The target was a glycosyltransferase from Staphylococcaceae.

Target sequence: MQLDQSQEIFRDLNIDSKRISFIYGGNIGLPQGIHNIKKVMARFHEIPNSNLIILGNGTKFEELKQYALSINNRNIHVFDRLPKAQYDQLLKISDIGLIFLDEKFTIPNYPSRLTSYLQLSKPILVSTDVNTDIGTEVVEKEAGLWNLSTNIDQFIKNAKKMVLDENLRLNMAKNARKFFDEEFRIENNVENMFNEINKYHKEIRG

Starting nanobody sequence: QVQLVESGGGLVQPGRSLRLSCAASGYTKIPVFMAWYRQAPGKQRELVASILNNGGTDYADSVKGRFTISRDNGKNTVYLQMNSLKPEDTAVYYCNVNPRKYWGQGTQVTVSS

Predicted structure:
Amino acid sequence: MQLDQSQEIFRDLNIDSKRISFIYGGNIGLPQGIHNIKKVMARFHEIPNSNLIILGNGTKFEELKQYALSINNRNIHVFDRLPKAQYDQLLKISDIGLIFLDEKFTIPNYPSRLTSYLQLSKPILVSTDVNTDIGTEVVEKEAGLWNLSTNIDQFIKNAKKMVLDENLRLNMAKNARKFFDEEFRIENNVENMFNEINKYHKEIRG
Amino acid sequence: QVQLVESGGGLVQPGRSLRLSCAASGYTKIPVFMAWYRQAPGKQRELVASILNNGGTDYADSVKGRFTISRDNGKNTVYLQMNSLKPEDTAVYYCNVNPRKYWGQGTQVTVSS
């Protein structure tokens, strides 16, 4: 039953379920730096046994979709809108979560897609600049690998390593869930919020 | 407490080489990210080269092919081999561990006839 359901969604979307699937889900605009994502797409054929799945929207999404079509790589799949059930199912059955941020864009907090990947025990491949802590944190927690946004060679090297080493992916998956439990569960978030409120009140009264 | 100590700067003629070292002390595990930045008089600090704990390297375009970053994880030390030095390389060079977190005091590199 579960195998049939997983094969059914991959079959319906023309995705080869035997390949290791990299997934990006979310907004595609200026902060994601589609120029680097395009370079990844152009070189994706160098990564063995893999699918690239992009579930996206946003101001730069159509440009990225047209670029993917021009490459004509059957293992790159770009989807505009999917029903929530299909989106959630693809996210759950994909193997590796992707994070892309432009080398010149600064995000002061963790993106929601990072939290989603961690919650679902996904190894993470991070492409960001030096202005965010996402890459360092993911590597320190042993939940994934990191390359600077412009270093496409390192992206390809990291992707190959994650595809070819199943034990590495299994360990990263376990560590991703541990990272989520330590930093992002609702109980921990509420406690952290109360601690910040209490510190603020003490600073004002002091 | 983490401390970064740079060494190896100095005055050299164009075309010559220097090797910078930066030892990180007080760090209890292998740093994920180590880097060299530089700041010339009147300019903003710029990333020169970086290296990750897995060996991945990145270079500024102005130094590619001339500079090589490396690290010794057993000593938590990062190196910058600077070959074919030009007057434009004159700057204070700063060691960095983890982006924007820990910085050394800087070491002067001057390339002049």
């Amino acid at each position: 039953m579960q195998l049939d359901q997983s094969q059914e969604i991959f079959r319906d979307l023309n995705i080869d379920s035997k390949r290791i699937s990299f997934i990006y889900g979310g907004n595609i605009g200026l902060p994601q730096g589609i120029h680097n994502i395009k370079k990844v797409m152009a070189r994706f054929h160098e990564i063995p046994n893999s699918n690239l799945i992009i579930l996206g929207n946003g101001t730069k999404f159509e440009e990225l979709k047209q670029y993917a079509l021009s490459i004509n790589n059957r293992n790159i799949h770009v989807f505009d809108r999917l029903p929530k059930a299909q989106y959630d199912q693809l996210l759950k059955i994909s193997d590796i979560g992707l994070i892309f941020l432009d080398e010149k864009f600064t995000i002061p907090n963790y993106p929601s897609r990072l939290t989603s990947y961690l919650q679902l025990s996904k190894p993470i491949l991070v492409s960001t600049d030096v202005n965010t802590d996402i890459g360092t944190e993911v590597v320190e927690k042993e939940a994934g690998l990191w390359n600077l946004s412009t270093n496409i060679d390192q992206f390809i090297k990291n992707a190959k390593k994650m595809v070819l080493d199943e034990n590495l992916r299994l360990n990263m998956a376990k560590n991703a869930r541990k990272f989520f439990d330590e930093e992002f569960r609702i109980e921990n978030n509420v406690e952290n919020m109360f601690n910040e409120i209490n510190k603020y009140h003490k600073e004002i009264r002091g | 407490q983490v401390q970064l100590v740079e060494s190896g700067g100095g005055l050299v003629q164009p075309g010559r080489s220097l090797r910078l070292s930066c030892a990180a002390s007080g760090y209890t595990k292998i740093p994920v990210f180590m880097a060299w930045y530089r700041q010339a008089p009147g300019k903003q600090r710029e990333l020169v080269a970086s290296i990750l704990n897995n060996g991945g390297t990145d270079y500024a375009d102005s130094v590619k092919g001339r500079f090589t970053i490396s690290r010794d994880n057993g000593k938590n030390t990062v190196y910058l081999q600077m070959n074919s030095l030009k007057p434009e390389d004159t700057a204070v060079y700063y060691c960095n561990v983890n982006p924007r977190k820990y910085w050394g005091q800087g070491t002067q590199v001057t390339v002049s006839s």

All structures and effects on binding described here were predicted by computation, and none was measured.

## Round 1: N98K+R100N

The starting nanobody, the first reference for comparison, received N98K+R100N in CDR3. Asn98 had grazed target Thr136 and Glu140, while Arg100 had formed a salt bridge with target Asp133 and lain against Asn131, hydrogen-bonding to its backbone. The variant was a far poorer predicted binder and was dropped. It could not be placed reliably on the target, and neither change could be blamed individually.

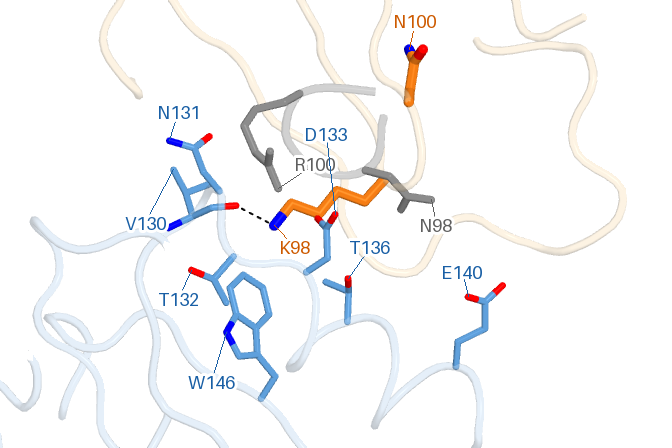
N98K+R100N, with old side chains in gray, new ones in orange and target residues, including Asn131, Asp133 and Glu140, in blue. The close-ups each come from a single predicted structure, whose polar contacts are dashed; the discussion ignores those that don't recur across predictions.

## Round 2: D58N

D58N altered a CDR2 aspartate that touched target Leu148 and Asn151 and hydrogen-bonded to the latter. The change was expected to reduce affinity sharply and was discarded. No dependable binding mode emerged. Since asparagine is nearly the same size, the carboxylate's charge or its hydrogen-bond acceptors probably mattered.

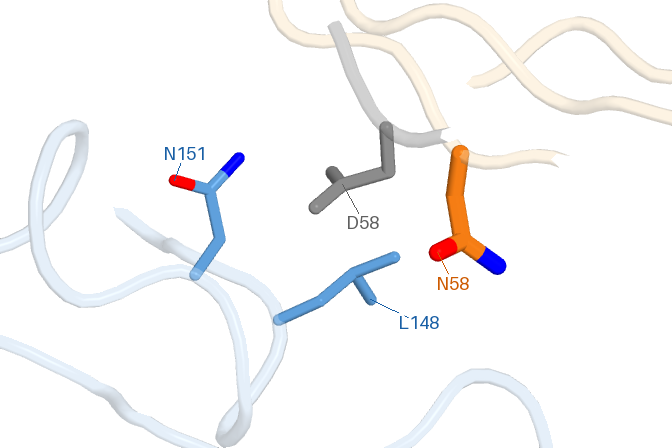
D58N beside target Leu148 and Asn151.

## Round 3: R100S

R100S removed the CDR3 arginine that engaged target Asn131 and Asp133. Predicted binding was about the same, and the reference stood. Ser100 hydrogen-bonded to target Asp133 through both backbone and side chain, and binder Asn98 settled against target Thr136. These short-range contacts plausibly made up for the lost salt bridge.

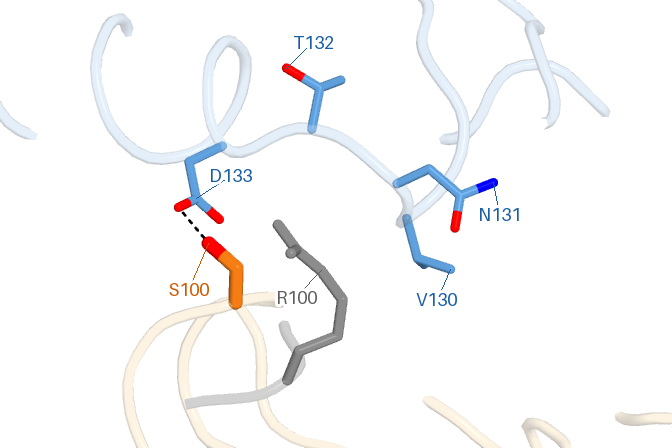
R100S with target residues Val130 to Asp133.

## Round 4: N54D

N54D put a negative charge in CDR2, where asparagine had only brushed target Gln154 and Asn158. The variant performed on a par with the reference in silico and was not adopted. Asp54 gained a hydrogen bond to target Gln154, perhaps only enough to repay the cost of drawing a carboxylate out of water.

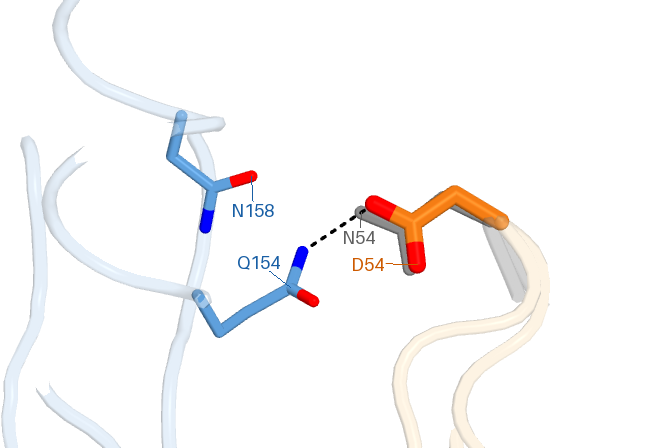
N54D near target Gln154 and Asn158.

## Round 5: N54D+R100S

N54D+R100S combined the previous two changes, replacing the asparagine near target Gln154 and the arginine paired with target Asp133. This was a better predicted binder and became the reference.

Ser100 again made its hydrogen bonds to target Asp133, and Asp54 now formed a salt bridge with target Lys157 as well as bonding to Gln154. Binder Leu52 and Asn98 gained contact with target Gln154 and Thr136, respectively, while binder Val32 lost touch with target Trp146. As neither change had helped alone, the shorter residue at 100 may have let the nanobody settle so that Asp54 could reach the lysine.

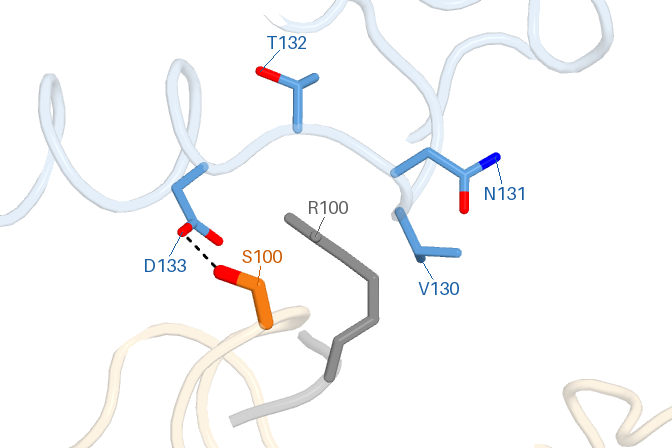
The R100S change of the pair, with target Asn131 and Asp133.

## Round 6: L52F+D54G

L52F+D54G enlarged the CDR2 leucine resting on target Trp146 and Gln154 and removed the aspartate bonded to target Gln154 and Lys157. The pair underperformed badly in silico and was rejected. No convincing complex was found. Crowding by the phenyl ring, loss of the salt bridge, or both could have been responsible.

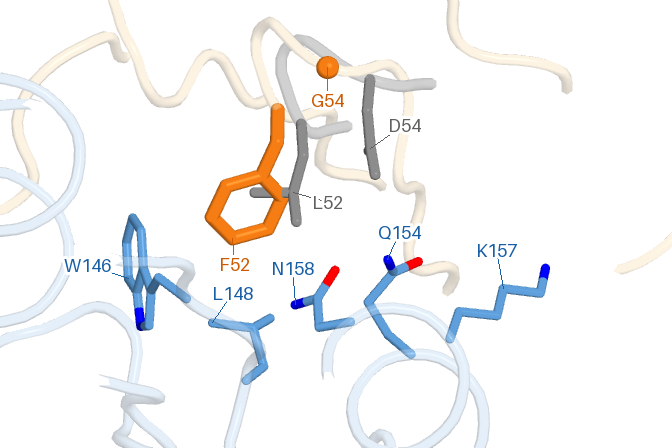
L52F+D54G with target Trp146, Gln154 and Lys157.

## Round 7: G56T

G56T added a side chain to a CDR2 glycine that scarcely reached target Gln154. Affinity was expected to stay much the same, so the glycine was kept. Thr56 touched and hydrogen-bonded to target Gln154, but binder Leu52 and Asp54 lost their contacts with that residue, and binder Thr57 lost its backbone bond to target Asn151. Gains and losses apparently cancelled.

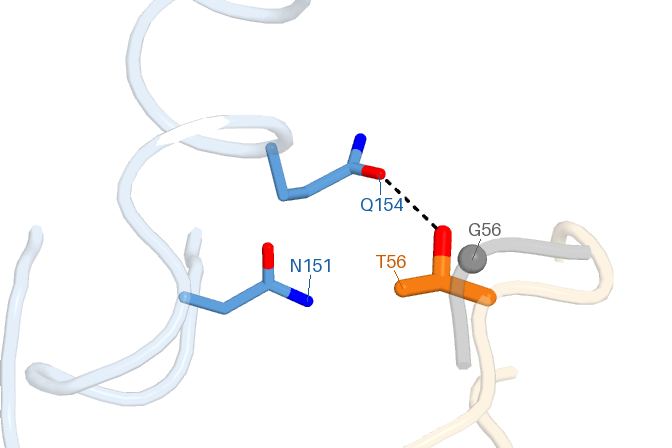
G56T beside target Asn151 and Gln154.

## Round 8: G56D+S100R

G56D+S100R placed an acid at the glycine near target Gln154 and restored arginine in place of the serine bonded to target Asp133. Predicted binding fell steeply, and the reference was retained. The model gave no trustworthy arrangement. The reversion broke up the pair from round 5, and Asp56 may also have repelled the binder's nearby Asp54 and Asp58.

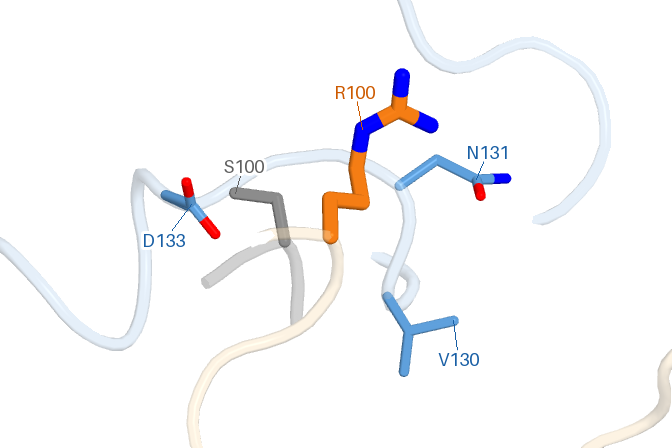
S100R, with the variant laid onto the reference pose near target Val130, Asn131 and Asp133.

## Round 9: D54N+G56D

D54N+G56D moved a negative charge along CDR2, from the residue bonded to target Gln154 and Lys157 to one that only skimmed Gln154. The result, a much poorer predicted binder, was set aside. Its placement on the target was uncertain. Asp56 was common to this round and the last, which made it suspect, although each time it came with a reversion.

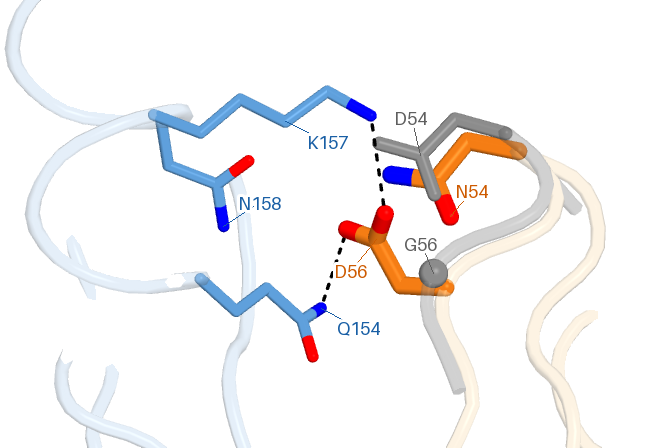
D54N+G56D near target Gln154, Lys157 and Asn158.

## Round 10: V32R

V32R replaced a CDR1 valine nestled against Thr136, Val139 and Glu140 on a target helix. A large reduction in affinity was expected, and valine stayed. No reliable complex was predicted. Although arginine could in principle pair with target Glu140, it was probably too long and polar for a site that suited a compact hydrophobic group.

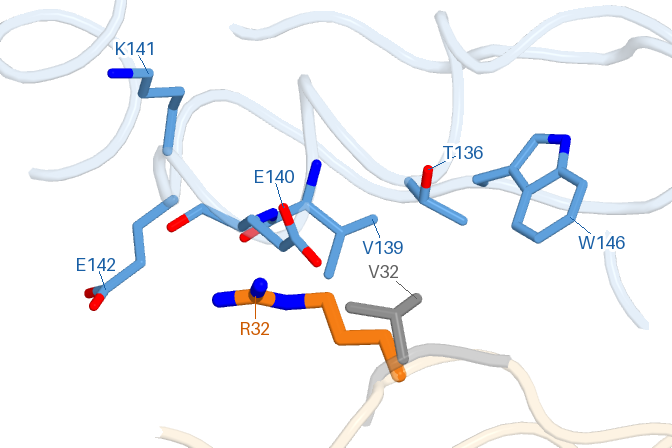
V32R, with the variant laid onto the reference pose beside target Thr136, Val139, Glu140 and Trp146.

## Round 11: L52H

L52H introduced a polar ring where the CDR2 leucine met target Trp146 and Gln154. The variant underperformed the reference by a wide margin in silico and was dropped. His52 kept both contacts and added target Asn147, but binder Val32 parted from target Glu140, and binder Asp58 and Ser100 lost side-chain hydrogen bonds to target Asn151 and Asp133, respectively. A poorer fit against the tryptophan may have disturbed the whole interface.

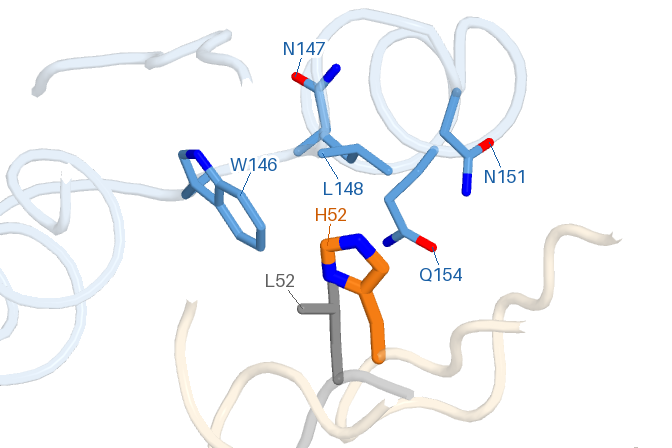
L52H with target Trp146, Asn147 and Gln154.

## Round 12: K29N+N98Y

K29N+N98Y changed a CDR1 lysine in marginal contact with target Glu140 and the CDR3 asparagine that, in the reference, lay against target Thr136 and hydrogen-bonded to Glu140. Together they were expected to reduce affinity greatly, and neither was kept. The binding mode was unresolved. Tyrosine may have been too bulky beside the helix, though losing a positive charge near this acidic surface could also have contributed.

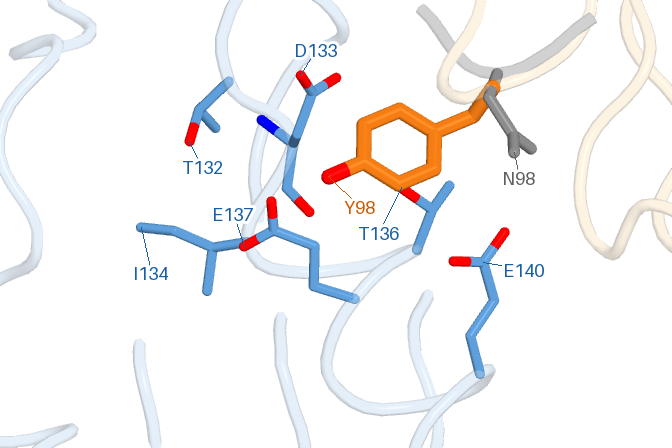
N98Y, with the variant laid onto the reference pose near target Asp133, Thr136 and Glu140.

## Round 13: P99V

P99V exchanged the CDR3 proline that leaned on target Val130 for a branched hydrophobic residue. The variant outperformed the reference in silico and replaced it, carrying N54D+R100S along. Val99 touched the same target residue, so the contacts did not explain the gain. Valine may have fitted more closely, or freed the loop from proline's backbone constraint.

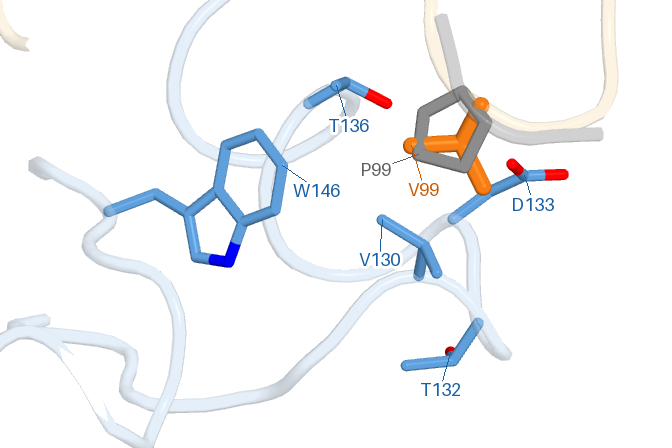
P99V with target Val130, Asp133 and Trp146.

## Round 14: N98G

N98G deleted the CDR3 side chain that rested on target Thr136 and bonded to Glu140. This made a far poorer predicted binder, which was discarded. Gly98 only grazed target Asp133. Binder Tyr27 also lost a hydrogen bond to target Glu140, and binder Leu52 and Asp54 let go of target Gln154, suggesting that the asparagine had helped to position the other loops.

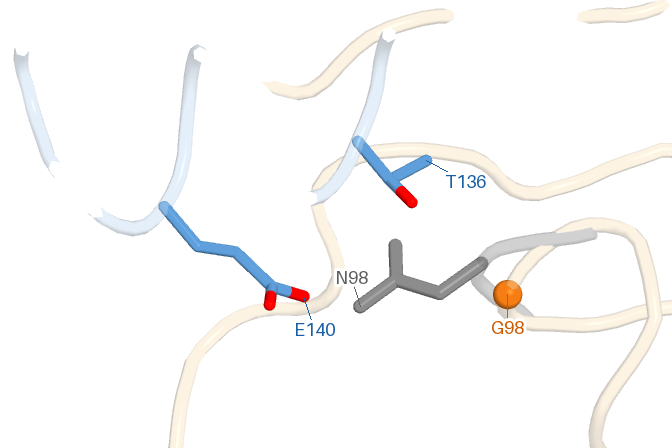
N98G beside target Thr136 and Glu140.

## Round 15: S50G+D58E

In CDR2, S50G+D58E removed a serine at the fringe of target Leu148 and lengthened the aspartate that engaged target Leu148 and Asn151. The pair was expected to reduce affinity and was not carried forward. Gly50 made no lasting contact. Glu58 still touched target Leu148 and hydrogen-bonded to Asn151, but no longer sat snugly against the latter. The longer acid may have fitted less well, or glycine may have loosened the backbone.

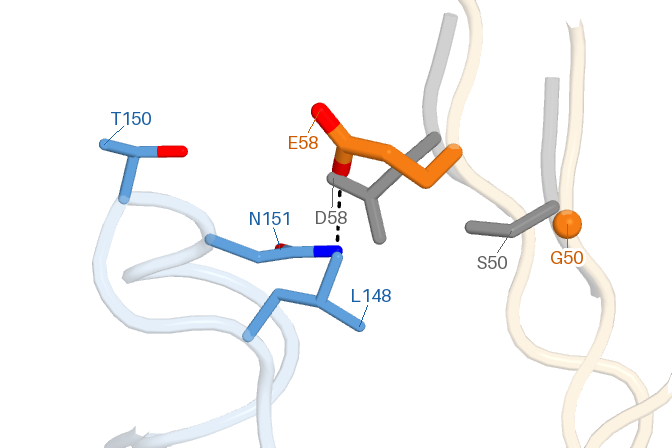
S50G+D58E with target Leu148, Thr150 and Asn151.

## Round 16: Y27E

Y27E substituted an acid for the CDR1 tyrosine that hydrogen-bonded to target Glu140. Predicted binding was essentially unchanged, and the reference kept its tyrosine. Glu27 had no persistent contact with the target, but binder Lys101 formed a salt bridge with target Glu140, which may have compensated.

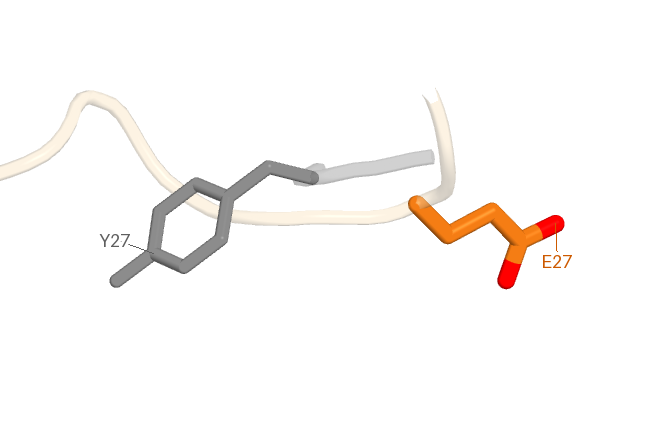
Y27E, with the reference binder laid onto the new pose and no target residue close enough to be drawn.

## Round 17: N53Y+D58S

N53Y+D58S enlarged a CDR2 residue that lightly touched target Val139 and shortened the aspartate facing target Leu148 and Asn151. The variant underperformed in silico and was rejected. Tyr53 made fuller contact with target Val139, but Ser58 lost target Asn151 and hardly reached Leu148. Binder Leu52 also left target Gln154, and binder Asp54 lost its salt bridge to target Lys157. These losses probably outweighed the new aromatic contact.

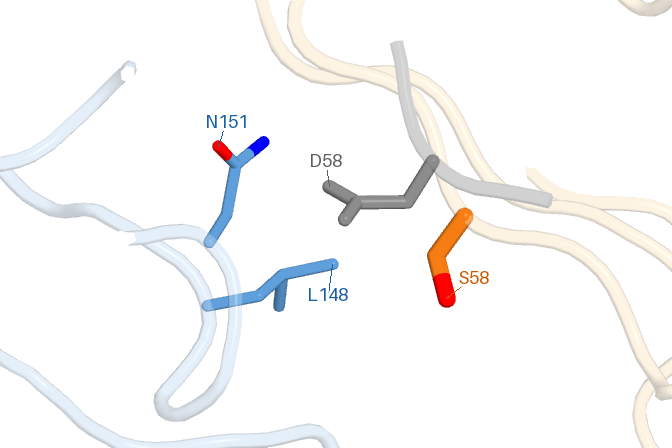
The D58S change of the pair, beside target Leu148 and Asn151.

## Round 18: F33N

F33N put a small amide in place of the CDR1 phenylalanine that lay against target Val130 and Trp146. Expected affinity dropped sharply, and the reference was retained. The variant had no well-defined position on the target, most likely because asparagine could not cover this hydrophobic patch as the ring had.

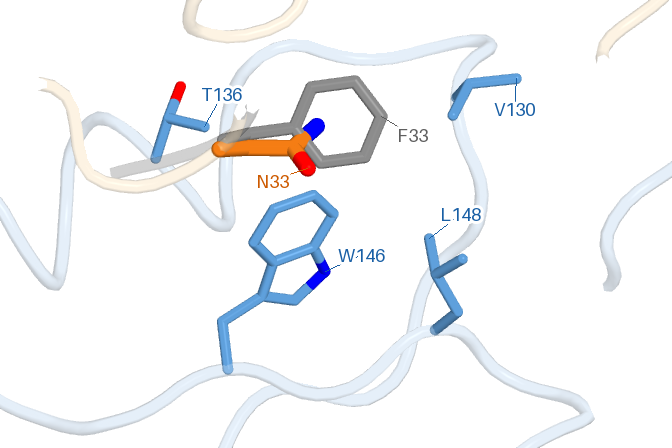
F33N, with the variant laid onto the reference pose near target Val130 and Trp146.

## What the predictions favored

The best design overall carried N54D+P99V+R100S. It was a far better predicted binder than the starting nanobody, and its interface was modelled with confidence.

Final sequence: QVQLVESGGGLVQPGRSLRLSCAASGYTKIPVFMAWYRQAPGKQRELVASILNDGGTDYADSVKGRFTISRDNGKNTVYLQMNSLKPEDTAVYYCNVNVSKYWGQGTQVTVSS

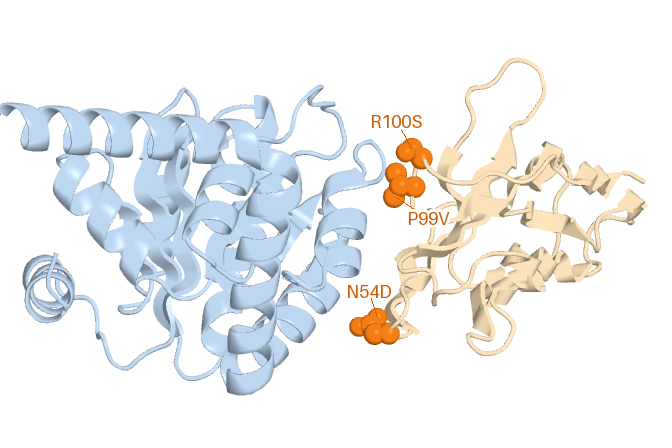
The whole final complex, with the target in pale blue, the binder in pale orange and the side chains of N54D+P99V+R100S as orange spheres.

The predictions favored a hydrophobic center made of four binder residues: compact Val32 on the target helix bearing Thr136 and Val139, aromatic Phe33 across target Val130 and Trp146, aliphatic Leu52 on Trp146, and valine in preference to proline at 99 on Val130.

Around this center they favored short polar side chains. Binder Asp58 paired with target Asn151, supported by the backbone of binder Thr57, and binder Asn98 met target Thr136 and Glu140. Binder Asp54, facing target Gln154 and Lys157, and binder Ser100, facing target Asp133, improved predicted binding only together. Binder positions 27 and 56 tolerated glutamate and threonine, respectively, without benefit.

The predictions argued against putting polar or charged groups at binder positions 32, 33 and 52, neutralizing Asp58, or removing the side chain of Asn98. Aspartate at 56, tyrosine at 98 and glutamate or serine at 58 also appeared unfavorable, although each was tested only alongside another change.